Designing a Helical Minibinder for a Bacterial DNA-Binding Protein

An arginine in a loop, with a long side chain that offers both a surface to lean on and a charged, hydrogen-bonding tip, is the most distinctive residue of this site. It belongs to a bacterial DNA-binding protein, or possibly one domain of it. All structures and outcomes here are computed by a predictive model that scores the interface, and none is confirmed by experiment.

Target sequence: MKPYPDIMTEEELIRYLRIPEVSKAVDFHNVIENLKRMHDLPSIHICRQPLYPLEAIVKWVEKKAELVD

Starting binder, 77 residues: HLNLSPSQLLIVFQYTVILSFEFEMEKGKMSEDDVQEIMKKIAKKEGPKVAEMTYILFKKAAKIIKKKLKLKKLLNQ

Here is the predicted structure of the unmutated complex.
Amino acid sequence: MKPYPDIMTEEELIRYLRIPEVSKAVDFHNVIENLKRMHDLPSIHICRQPLYPLEAIVKWVEKKAELVD
Amino acid sequence: HLNLSPSQLLIVFQYTVILSFEFEMEKGKMSEDDVQEIMKKIAKKEGPKVAEMTYILFKKAAKIIKKKLKLKKLLNQ
């Protein structure tokens, strides 16, 4: 069974980024929307619903971590 | 660095990115006690090397974020 699909829903992305383990936010949807606005978190839209390509998210995470180092 | 596997390194990056973002949203005001509690949870779940590396990278990111927040304040004067 695959841990994450090639195209993730917001709920799957929240788990992938480990947001519930770190964030005290009441609404994790707002965390994702802020990351999109403030840090260019990649997304695509299908039928007015945002979806999150795993490959793009992995590259985004690596890029953000490398800029710190 | 180090003795981390590629999968462990990705986990370090995930935690570092999210912890750094939470620090930014708190406007640089996360207490060290809160940070250490998160590091203990990471160490329990992923091991002490992952937690240690996450903390090192987070502290570097926190310095950068504090400088960005200070610059924003000066530009808004």
């Amino acid at each position: 069974m695959k841990p994450y699909p090639d195209i993730m829903t917001e709920e799957e992305l929240i788990r992938y980024l480990r947001i519930p383990e770190v964030s005290k936010a009441v609404d994790f949807h707002n965390v994702i929307e802020n990351l999109k606005r403030m840090h260019d978190l990649p997304s695509i839209h299908i039928c007015r619903q945002p979806l999150y390509p795993l490959e793009a998210i992995v590259k985004w995470v690596e890029k953000k971590a490398e800029l710190v180092d | 660095h180090l003795n981390l596997s590629p999968s462990q390194l990705l986990i370090v990056f995930q935690y570092t990115v999210i912890l750094s973002f939470e620090f930014e949203m708190e406007k640089g005001k996360m207490s060290e006690d809160d940070v250490q509690e998160i590091m203990k949870k990471i160490a329990k779940k992923e091991g002490p090397k992952v937690a240690e590396m996450t903390y090192i990278l987070f502290k570097k990111a926190a310095k950068i974020i504090k400088k960005k927040l200070k610059l924003k304040k000066l530009l808004n004067q």

Mutations are always in the binder. Each variant is built on the best design so far, the incumbent, and compared with it.

1. Ile38→Ala/Lys45→Met alters helix 2, where Ile38 rests on target Val22 and Lys45 forms a salt bridge with target Glu21, close to the like charge of target Arg18. The variant is far inferior by the score. The model cannot place it reliably, so no new contacts can be read. Methionine removes a repulsion but also an ion pair, and alanine offers less nonpolar surface; either loss may matter.

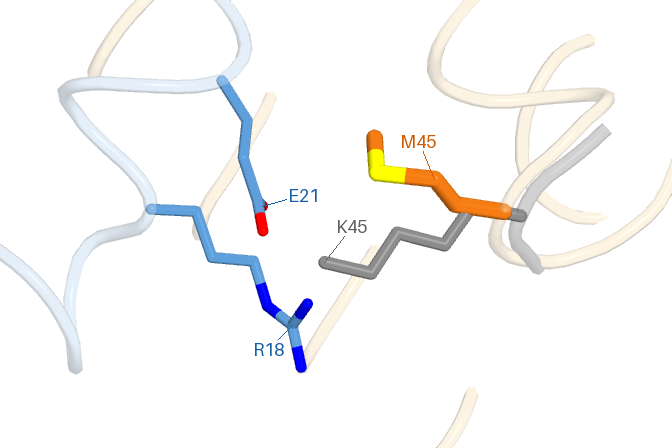
Lys45→Met beside target Arg18 and Glu21, with the old side chain gray, the new one orange and target residues blue. These views use one predicted model apiece and draw its polar contacts as dashes; the text goes by what most predictions agree on, which may be fewer bonds.

2. Gln14→Val/Tyr15→His changes neighbors in helix 1. Gln14 hydrogen-bonds to the target's Tyr16 backbone and Arg18, while Tyr15 lies against target Arg18, Glu21 and Val22, bonding to the first two. By the score, the result is far inferior, and its placement is uncertain. Valine has no side-chain hydrogen bonds to offer, and histidine probably lacks tyrosine's reach.

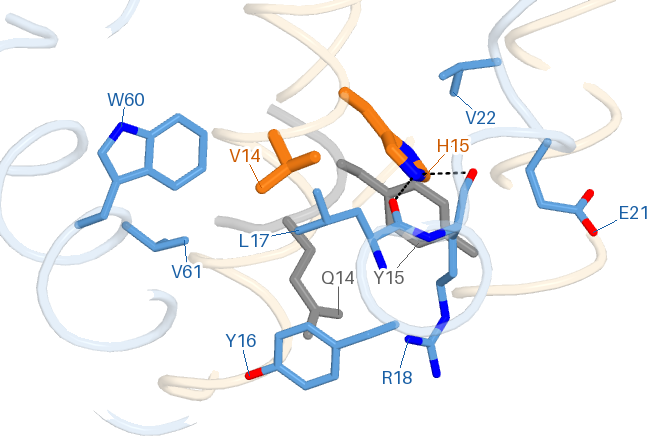
Gln14→Val/Tyr15→His with target Tyr16, Arg18, Glu21 and Val22.

3. Ile18→Leu/Lys45→Leu replaces the helix 1 isoleucine nestled among target Leu17, Ile19 and Val22, and the lysine paired with target Glu21. The score rates it far inferior, with no dependable binding mode. Leucine branches differently from isoleucine and may fit poorly, but the lysine's charge is also gone, as in variant 1.

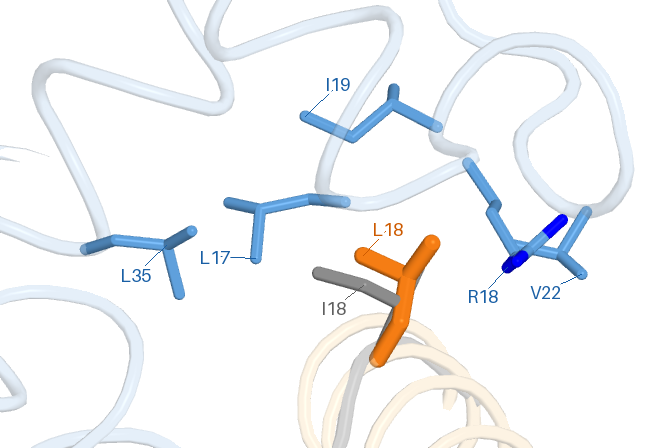
Ile18→Leu among target Leu17, Ile19 and Val22.

4. In Ile11→Asp/Glu22→Tyr, both on helix 1, the old isoleucine leans on target Arg18 and the old glutamate hydrogen-bonds to target Ser23. This pair is far inferior by the score and cannot be docked with confidence. Aspartate might seem a natural partner for arginine, but it gives up nonpolar contact, and tyrosine may be too bulky beside the serine.

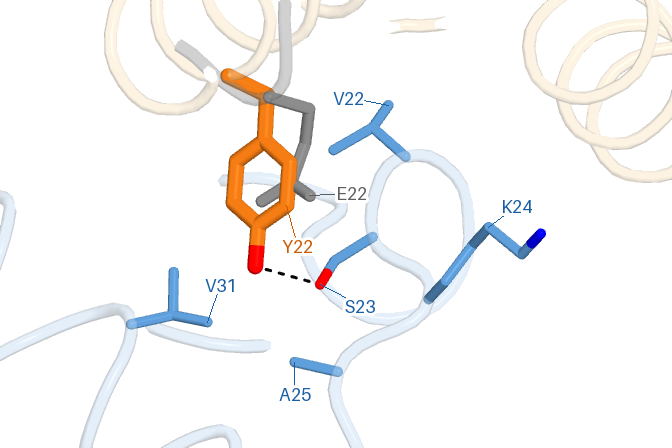
Glu22→Tyr near target Val22, Ser23 and Lys24.

5. Glu24→Arg/Lys60→Tyr involves two polar links: helix 1 Glu24 bonds to target His39, and helix 3 Lys60 pairs with target Asp69. The outcome is far inferior by the score, with the arrangement of the chains unresolved. Reversing one charge and removing the other plausibly disrupts both links.

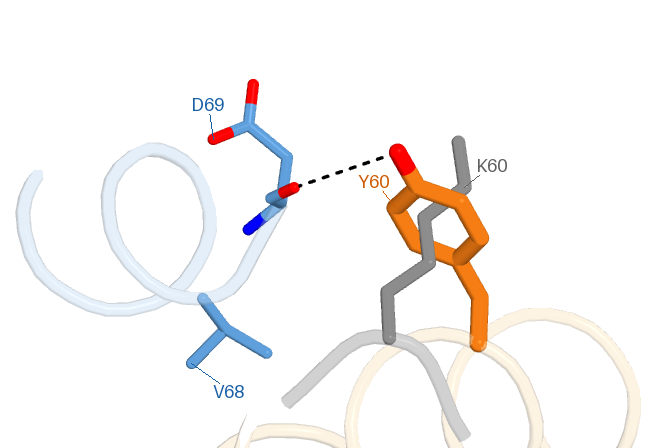
Lys60→Tyr beside target Val68 and Asp69.

6. Ile11→Thr/Val17→Gly/Ile38→Val/Ala61→Lys spans all three helices. Ile11 touches target Arg18, Val17 target Trp60 and Lys64, Ile38 target Val22, and Ala61 target Val68. The combination proves far inferior by the score and yields no trustworthy complex. Glycine is a reasonable suspect, since it strips away a side chain and tends to destabilize helices, but four simultaneous mutations prevent a verdict on any one.

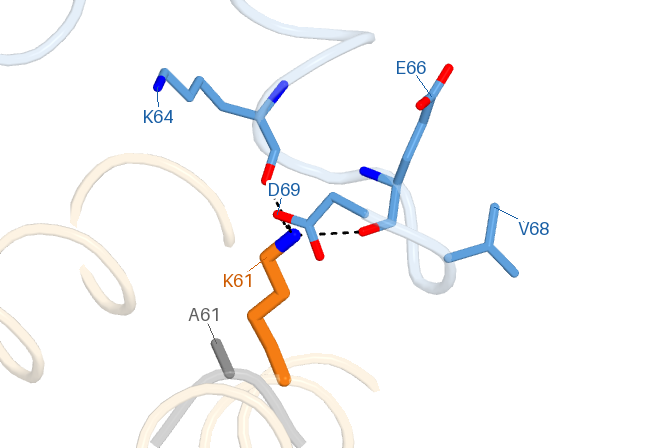
Ala61→Lys near target Lys64, Glu66, Val68 and Asp69.

7. Next is Tyr15→Glu/Phe21→Asp/Glu24→Met/Leu57→Trp. Phe21, on helix 1, sits in a pocket formed by target Val31, Asn34, Leu35, Met38 and His39. Tyr15 covers target Arg18, Glu21 and Val22, Glu24 bonds to target His39, and helix 3 Leu57 grazes target Val68. The variant is far inferior by the score, and the model finds no convincing fit. Exchanging two aromatic rings for acids is probably costly, especially in a largely nonpolar pocket.

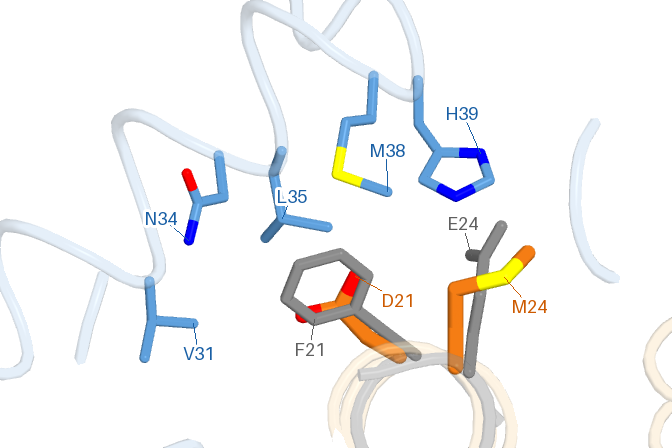
Phe21→Asp/Glu24→Met, laid onto the earlier design's pose, with target Val31, Leu35, Met38 and His39.

8. Tyr15→Trp/Met25→Glu enlarges the ring that bonds to target Arg18 and Glu21 and replaces the helix 1 methionine resting on target Met38. By the score it is far inferior. Tryptophan still covers target Arg18, Glu21 and Val22 but makes neither hydrogen bond, and Glu25 only brushes target Asn34. Binder Gln14 also loses its bond to the target backbone. A few contacts appear elsewhere, apparently too little to compensate.

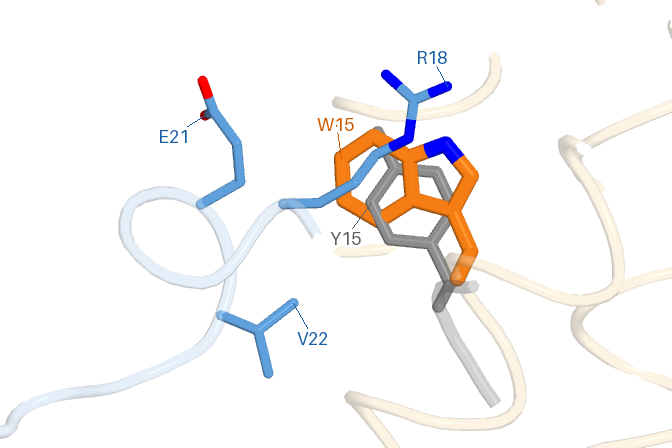
Tyr15→Trp against target Arg18, Glu21 and Val22.

9. Ile11→Thr/Phe13→Ala shrinks two helix 1 residues, one lying against target Arg18, the other against target Glu62 and Ala65. The variant is superior by the score and becomes the incumbent. Thr11 keeps the contact with Arg18 and adds a hydrogen bond, while Ala13 only skims target Val61 and Ala65. The hydroxyl may help, or losing the ring may let the helix settle. Threonine also appeared in variant 6, so a mutation can be worth retesting in different company.

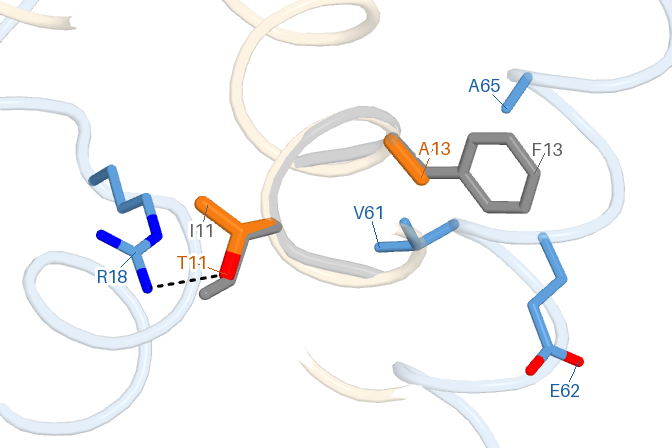
Ile11→Thr/Phe13→Ala with target Arg18, Val61, Glu62 and Ala65.

10. Leu10→Phe/Gln14→Tyr puts rings on helix 1, where Leu10 lightly touches target Tyr16 and Val61, and Gln14 bonds to the target's Tyr16 backbone and Arg18. The score marks it far inferior, and no reliable pose emerges. Rings one helical turn apart may crowd the interface, and tyrosine is unlikely to reproduce the amide's bonds.

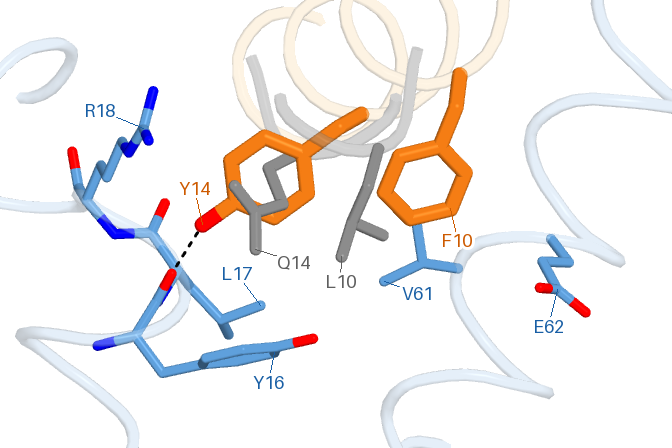
Leu10→Phe/Gln14→Tyr near target Tyr16, Arg18 and Val61.

11. Gln14→Pro/Phe21→Ile changes the same hydrogen-bonding glutamine and the ring in the pocket around target Leu35. It is inferior by the score. Pro14 touches target Leu17 without the old bonds, and Ile21 meets target Leu35, His39 and Trp60 but misses Val31, Asn34 and Met38. Binder Tyr15 loses its hydrogen bonds too. A less completely filled pocket and proline's strain on a helix are both plausible causes.

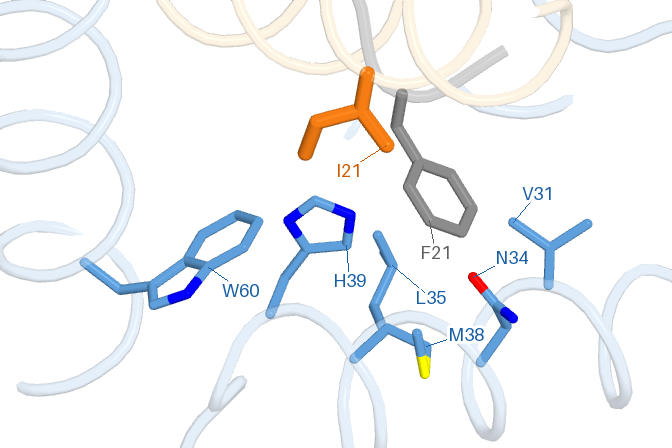
Phe21→Ile among target Val31, Asn34, Leu35, Met38, His39 and Trp60.

12. Thr16→Ile/Ile18→Val/Asp34→Glu/Ile38→Leu makes modest changes in helices 1 and 2. Thr16 touches target Val68, Ile18 target Leu17, Ile19 and Val22, and Asp34 pairs with target Lys24; Ile38 now only grazes target Val22. The result is inferior by the score. Every partner is retained, and Leu38 sits more firmly on Val22, so the contacts do not explain the decline.

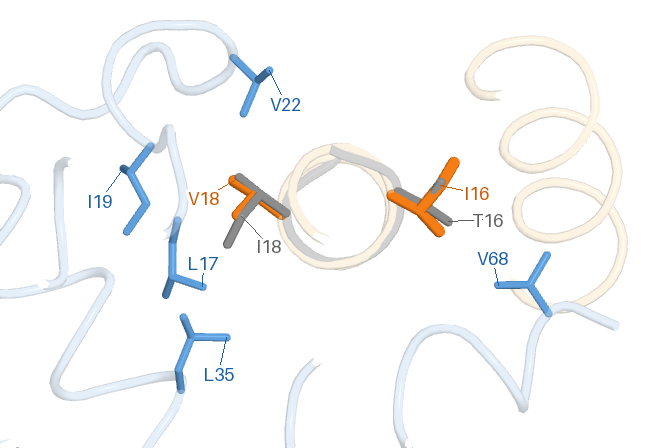
Thr16→Ile/Ile18→Val with target Leu17, Ile19, Val22 and Val68.

13. Leu10→Met/Ile64→Lys replaces two marginal contacts, Leu10 with target Tyr16 and Val61, and helix 3 Ile64 with target Leu67 and Val68. Superior by the score, this variant takes over as incumbent. Met10 lies against target Val61 and Glu62, and binder Lys64 hydrogen-bonds to the backbone of target Leu67 and Val68. Long, flexible side chains seem to reach what the branched ones could not, though their contributions cannot be separated.

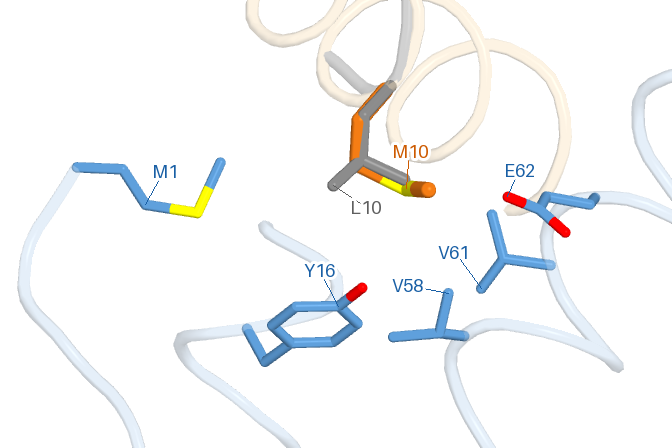
Leu10→Met near target Tyr16, Val58, Val61 and Glu62.

14. Met25→Gln/Ile42→Val alters the methionine on target Met38 and a helix 2 residue with no steady target contact. The score finds it inferior. Gln25 trades the Met38 contact for a hydrogen bond to target Asn34, Val42 stays uninvolved, and binder Thr11 and Tyr15 loosen their hold on target Arg18. Together with variant 8, this suggests that position 25 prefers a nonpolar side chain, although neither isolates it.

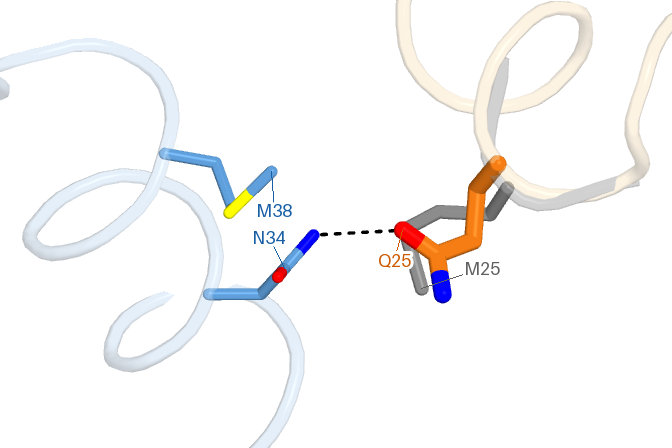
Met25→Gln beside target Asn34 and Met38.

15. In Thr11→Asp/Ile18→Phe/Phe21→Leu/Ile38→Tyr, the outgoing Thr11 bonds to target Arg18, Ile18 contacts target Leu17, Ile19 and Val22, Phe21 fills the pocket around target Leu35, and Ile38 skims target Val22. The variant is far inferior by the score, with no credible placement. Two new rings may compete for space near Val22, while leucine probably underfills the pocket.

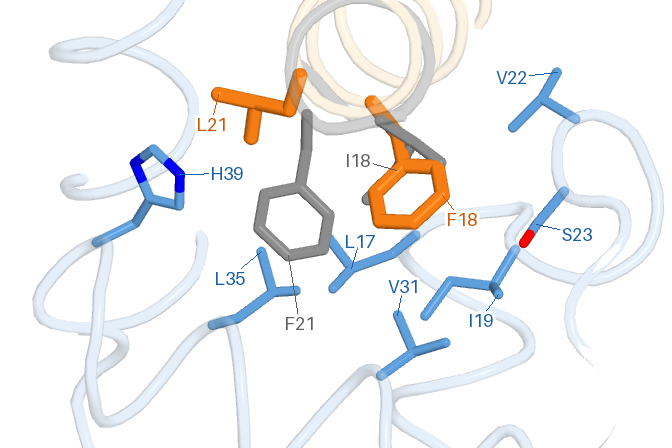
Ile18→Phe/Phe21→Leu with target Leu17, Ile19, Val22, Val31, Leu35 and His39.

16. Asp34→Glu/Ile38→Val lengthens the acid paired with target Lys24 and shortens the residue grazing target Val22. By the score it is about level with the incumbent, which stays. Glu34 keeps the salt bridge, and Val38 has no steady contact. Both mutations appear tolerated, which points toward the other changes in variants 6 and 12.

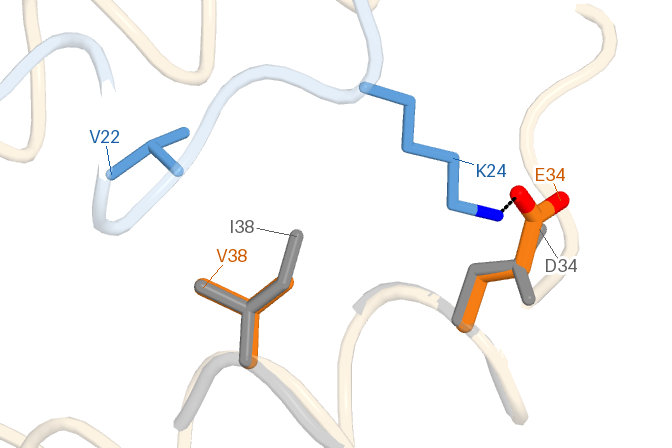
Asp34→Glu/Ile38→Val beside target Val22 and Lys24.

17. Gln14→Lys/Leu57→Val changes the glutamine that engages target Tyr16 and Arg18, and a leucine lightly touching target Ala65 and Leu67. This one is inferior by the score. Lys14 keeps the bond to the Tyr16 backbone but brings a positive charge close to Arg18, whose hydrogen bonds to binder Thr11 and Tyr15 disappear. Val57 merely brushes target Val68. Repulsion is a likely contributor.

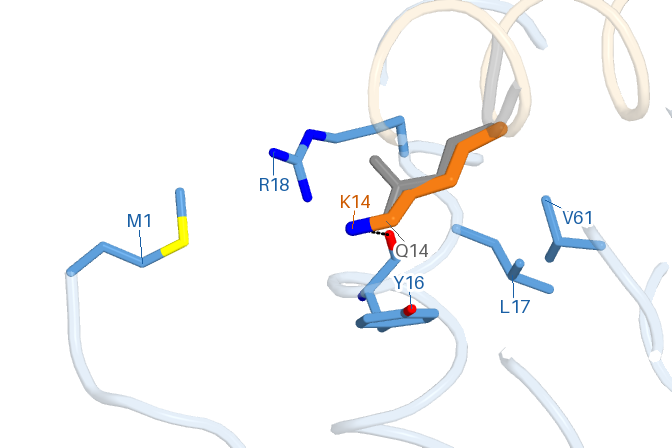
Gln14→Lys near target Tyr16, Leu17 and Arg18.

18. Ala13→Phe/Glu22→His restores the original ring where alanine skims target Val61 and Ala65, and replaces the glutamate bonded to target Ser23. The pair is inferior by the score. Phe13 again meets target Glu62 and Ala65, and His22 touches target Val22 and Ser23 without a hydrogen bond. Binder Phe21 shifts from target Val31 and Asn34 toward Trp60 and Lys64, suggesting that the added bulk reseats the helix.

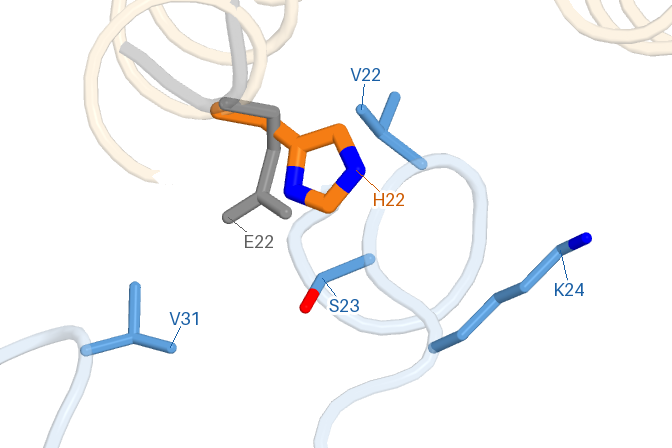
Glu22→His beside target Val22, Ser23 and Lys24.

19. Val12→Ala/Glu26→Ser/Asp34→Glu/Ala61→Lys involves the acid paired with target Lys24 and three residues that have no steady target contact in the incumbent. The variant is superior by the score and is carried forward. Lys61 bonds to the backbone of target Lys64 and forms a salt bridge with target Glu66. Glu34 keeps its partner, while Ala12 and Ser26 remain out of contact. The new lysine is a plausible source of the gain, though it is not tested alone. Binder Tyr15 loses its hydrogen bonds here too, so they appear dispensable.

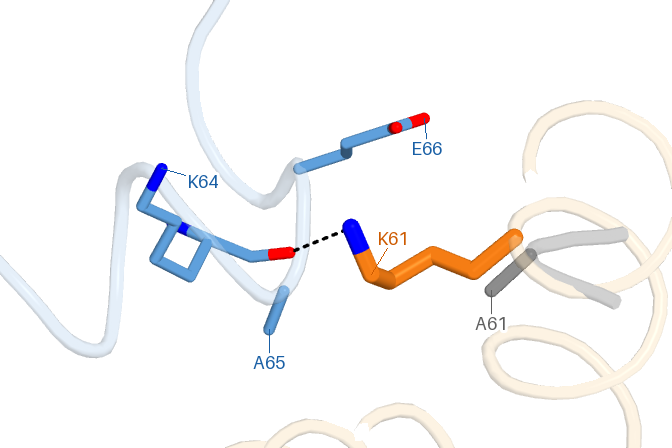
Ala61→Lys with target Lys64, Ala65 and Glu66.

Variant 19 is the best design overall, far superior to the start by the score and with a confidently predicted interface. It carries Leu10→Met/Ile11→Thr/Val12→Ala/Phe13→Ala/Glu26→Ser/Asp34→Glu/Ala61→Lys/Ile64→Lys.

Final binder: HLNLSPSQLMTAAQYTVILSFEFEMSKGKMSEDEVQEIMKKIAKKEGPKVAEMTYILFKKKAKKIKKKLKLKKLLNQ

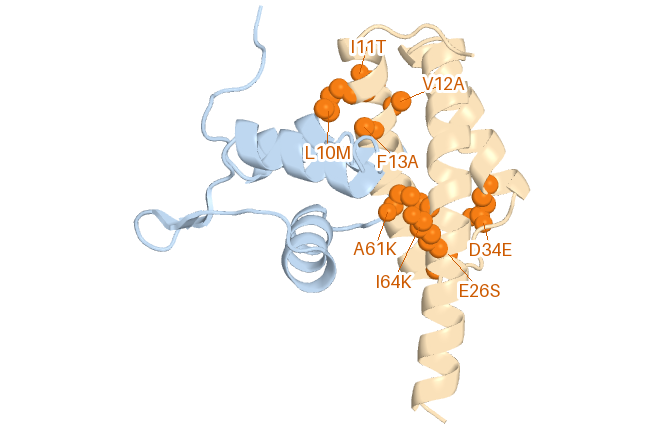
The whole final complex, with the target pale blue, the binder pale orange and side chains that differ from the start as orange spheres.

The predictions favor an interface carried by helix 1, although every inference rests on combined mutations. Its nonpolar center is binder Phe21 in the pocket around target Leu35, Ile18 against target Leu17, Ile19 and Val22, Val17 on target Trp60, and Met25 on target Met38. Around target Arg18, the favored binder residues are neutral and polar: Thr11 for its hydroxyl, Gln14 for its amide, which also reaches target Tyr16, and Tyr15 for its ring. Position 10 suits a flexible methionine, and position 13 a small side chain.

At the rim, the predictions favor binder Glu22 and Glu24 bonding to target Ser23 and His39, either acid at position 34 for target Lys24, Lys45 for target Glu21, and Glu46 for target Arg18. Lysines at binder positions 61 and 64 complement target Glu66. They disfavor variants that shrink or charge binder position 21, put glycine or proline in helix 1, replace Gln14, Tyr15 or Lys45, make position 25 polar, or add rings at positions 10, 13, 18 or 22.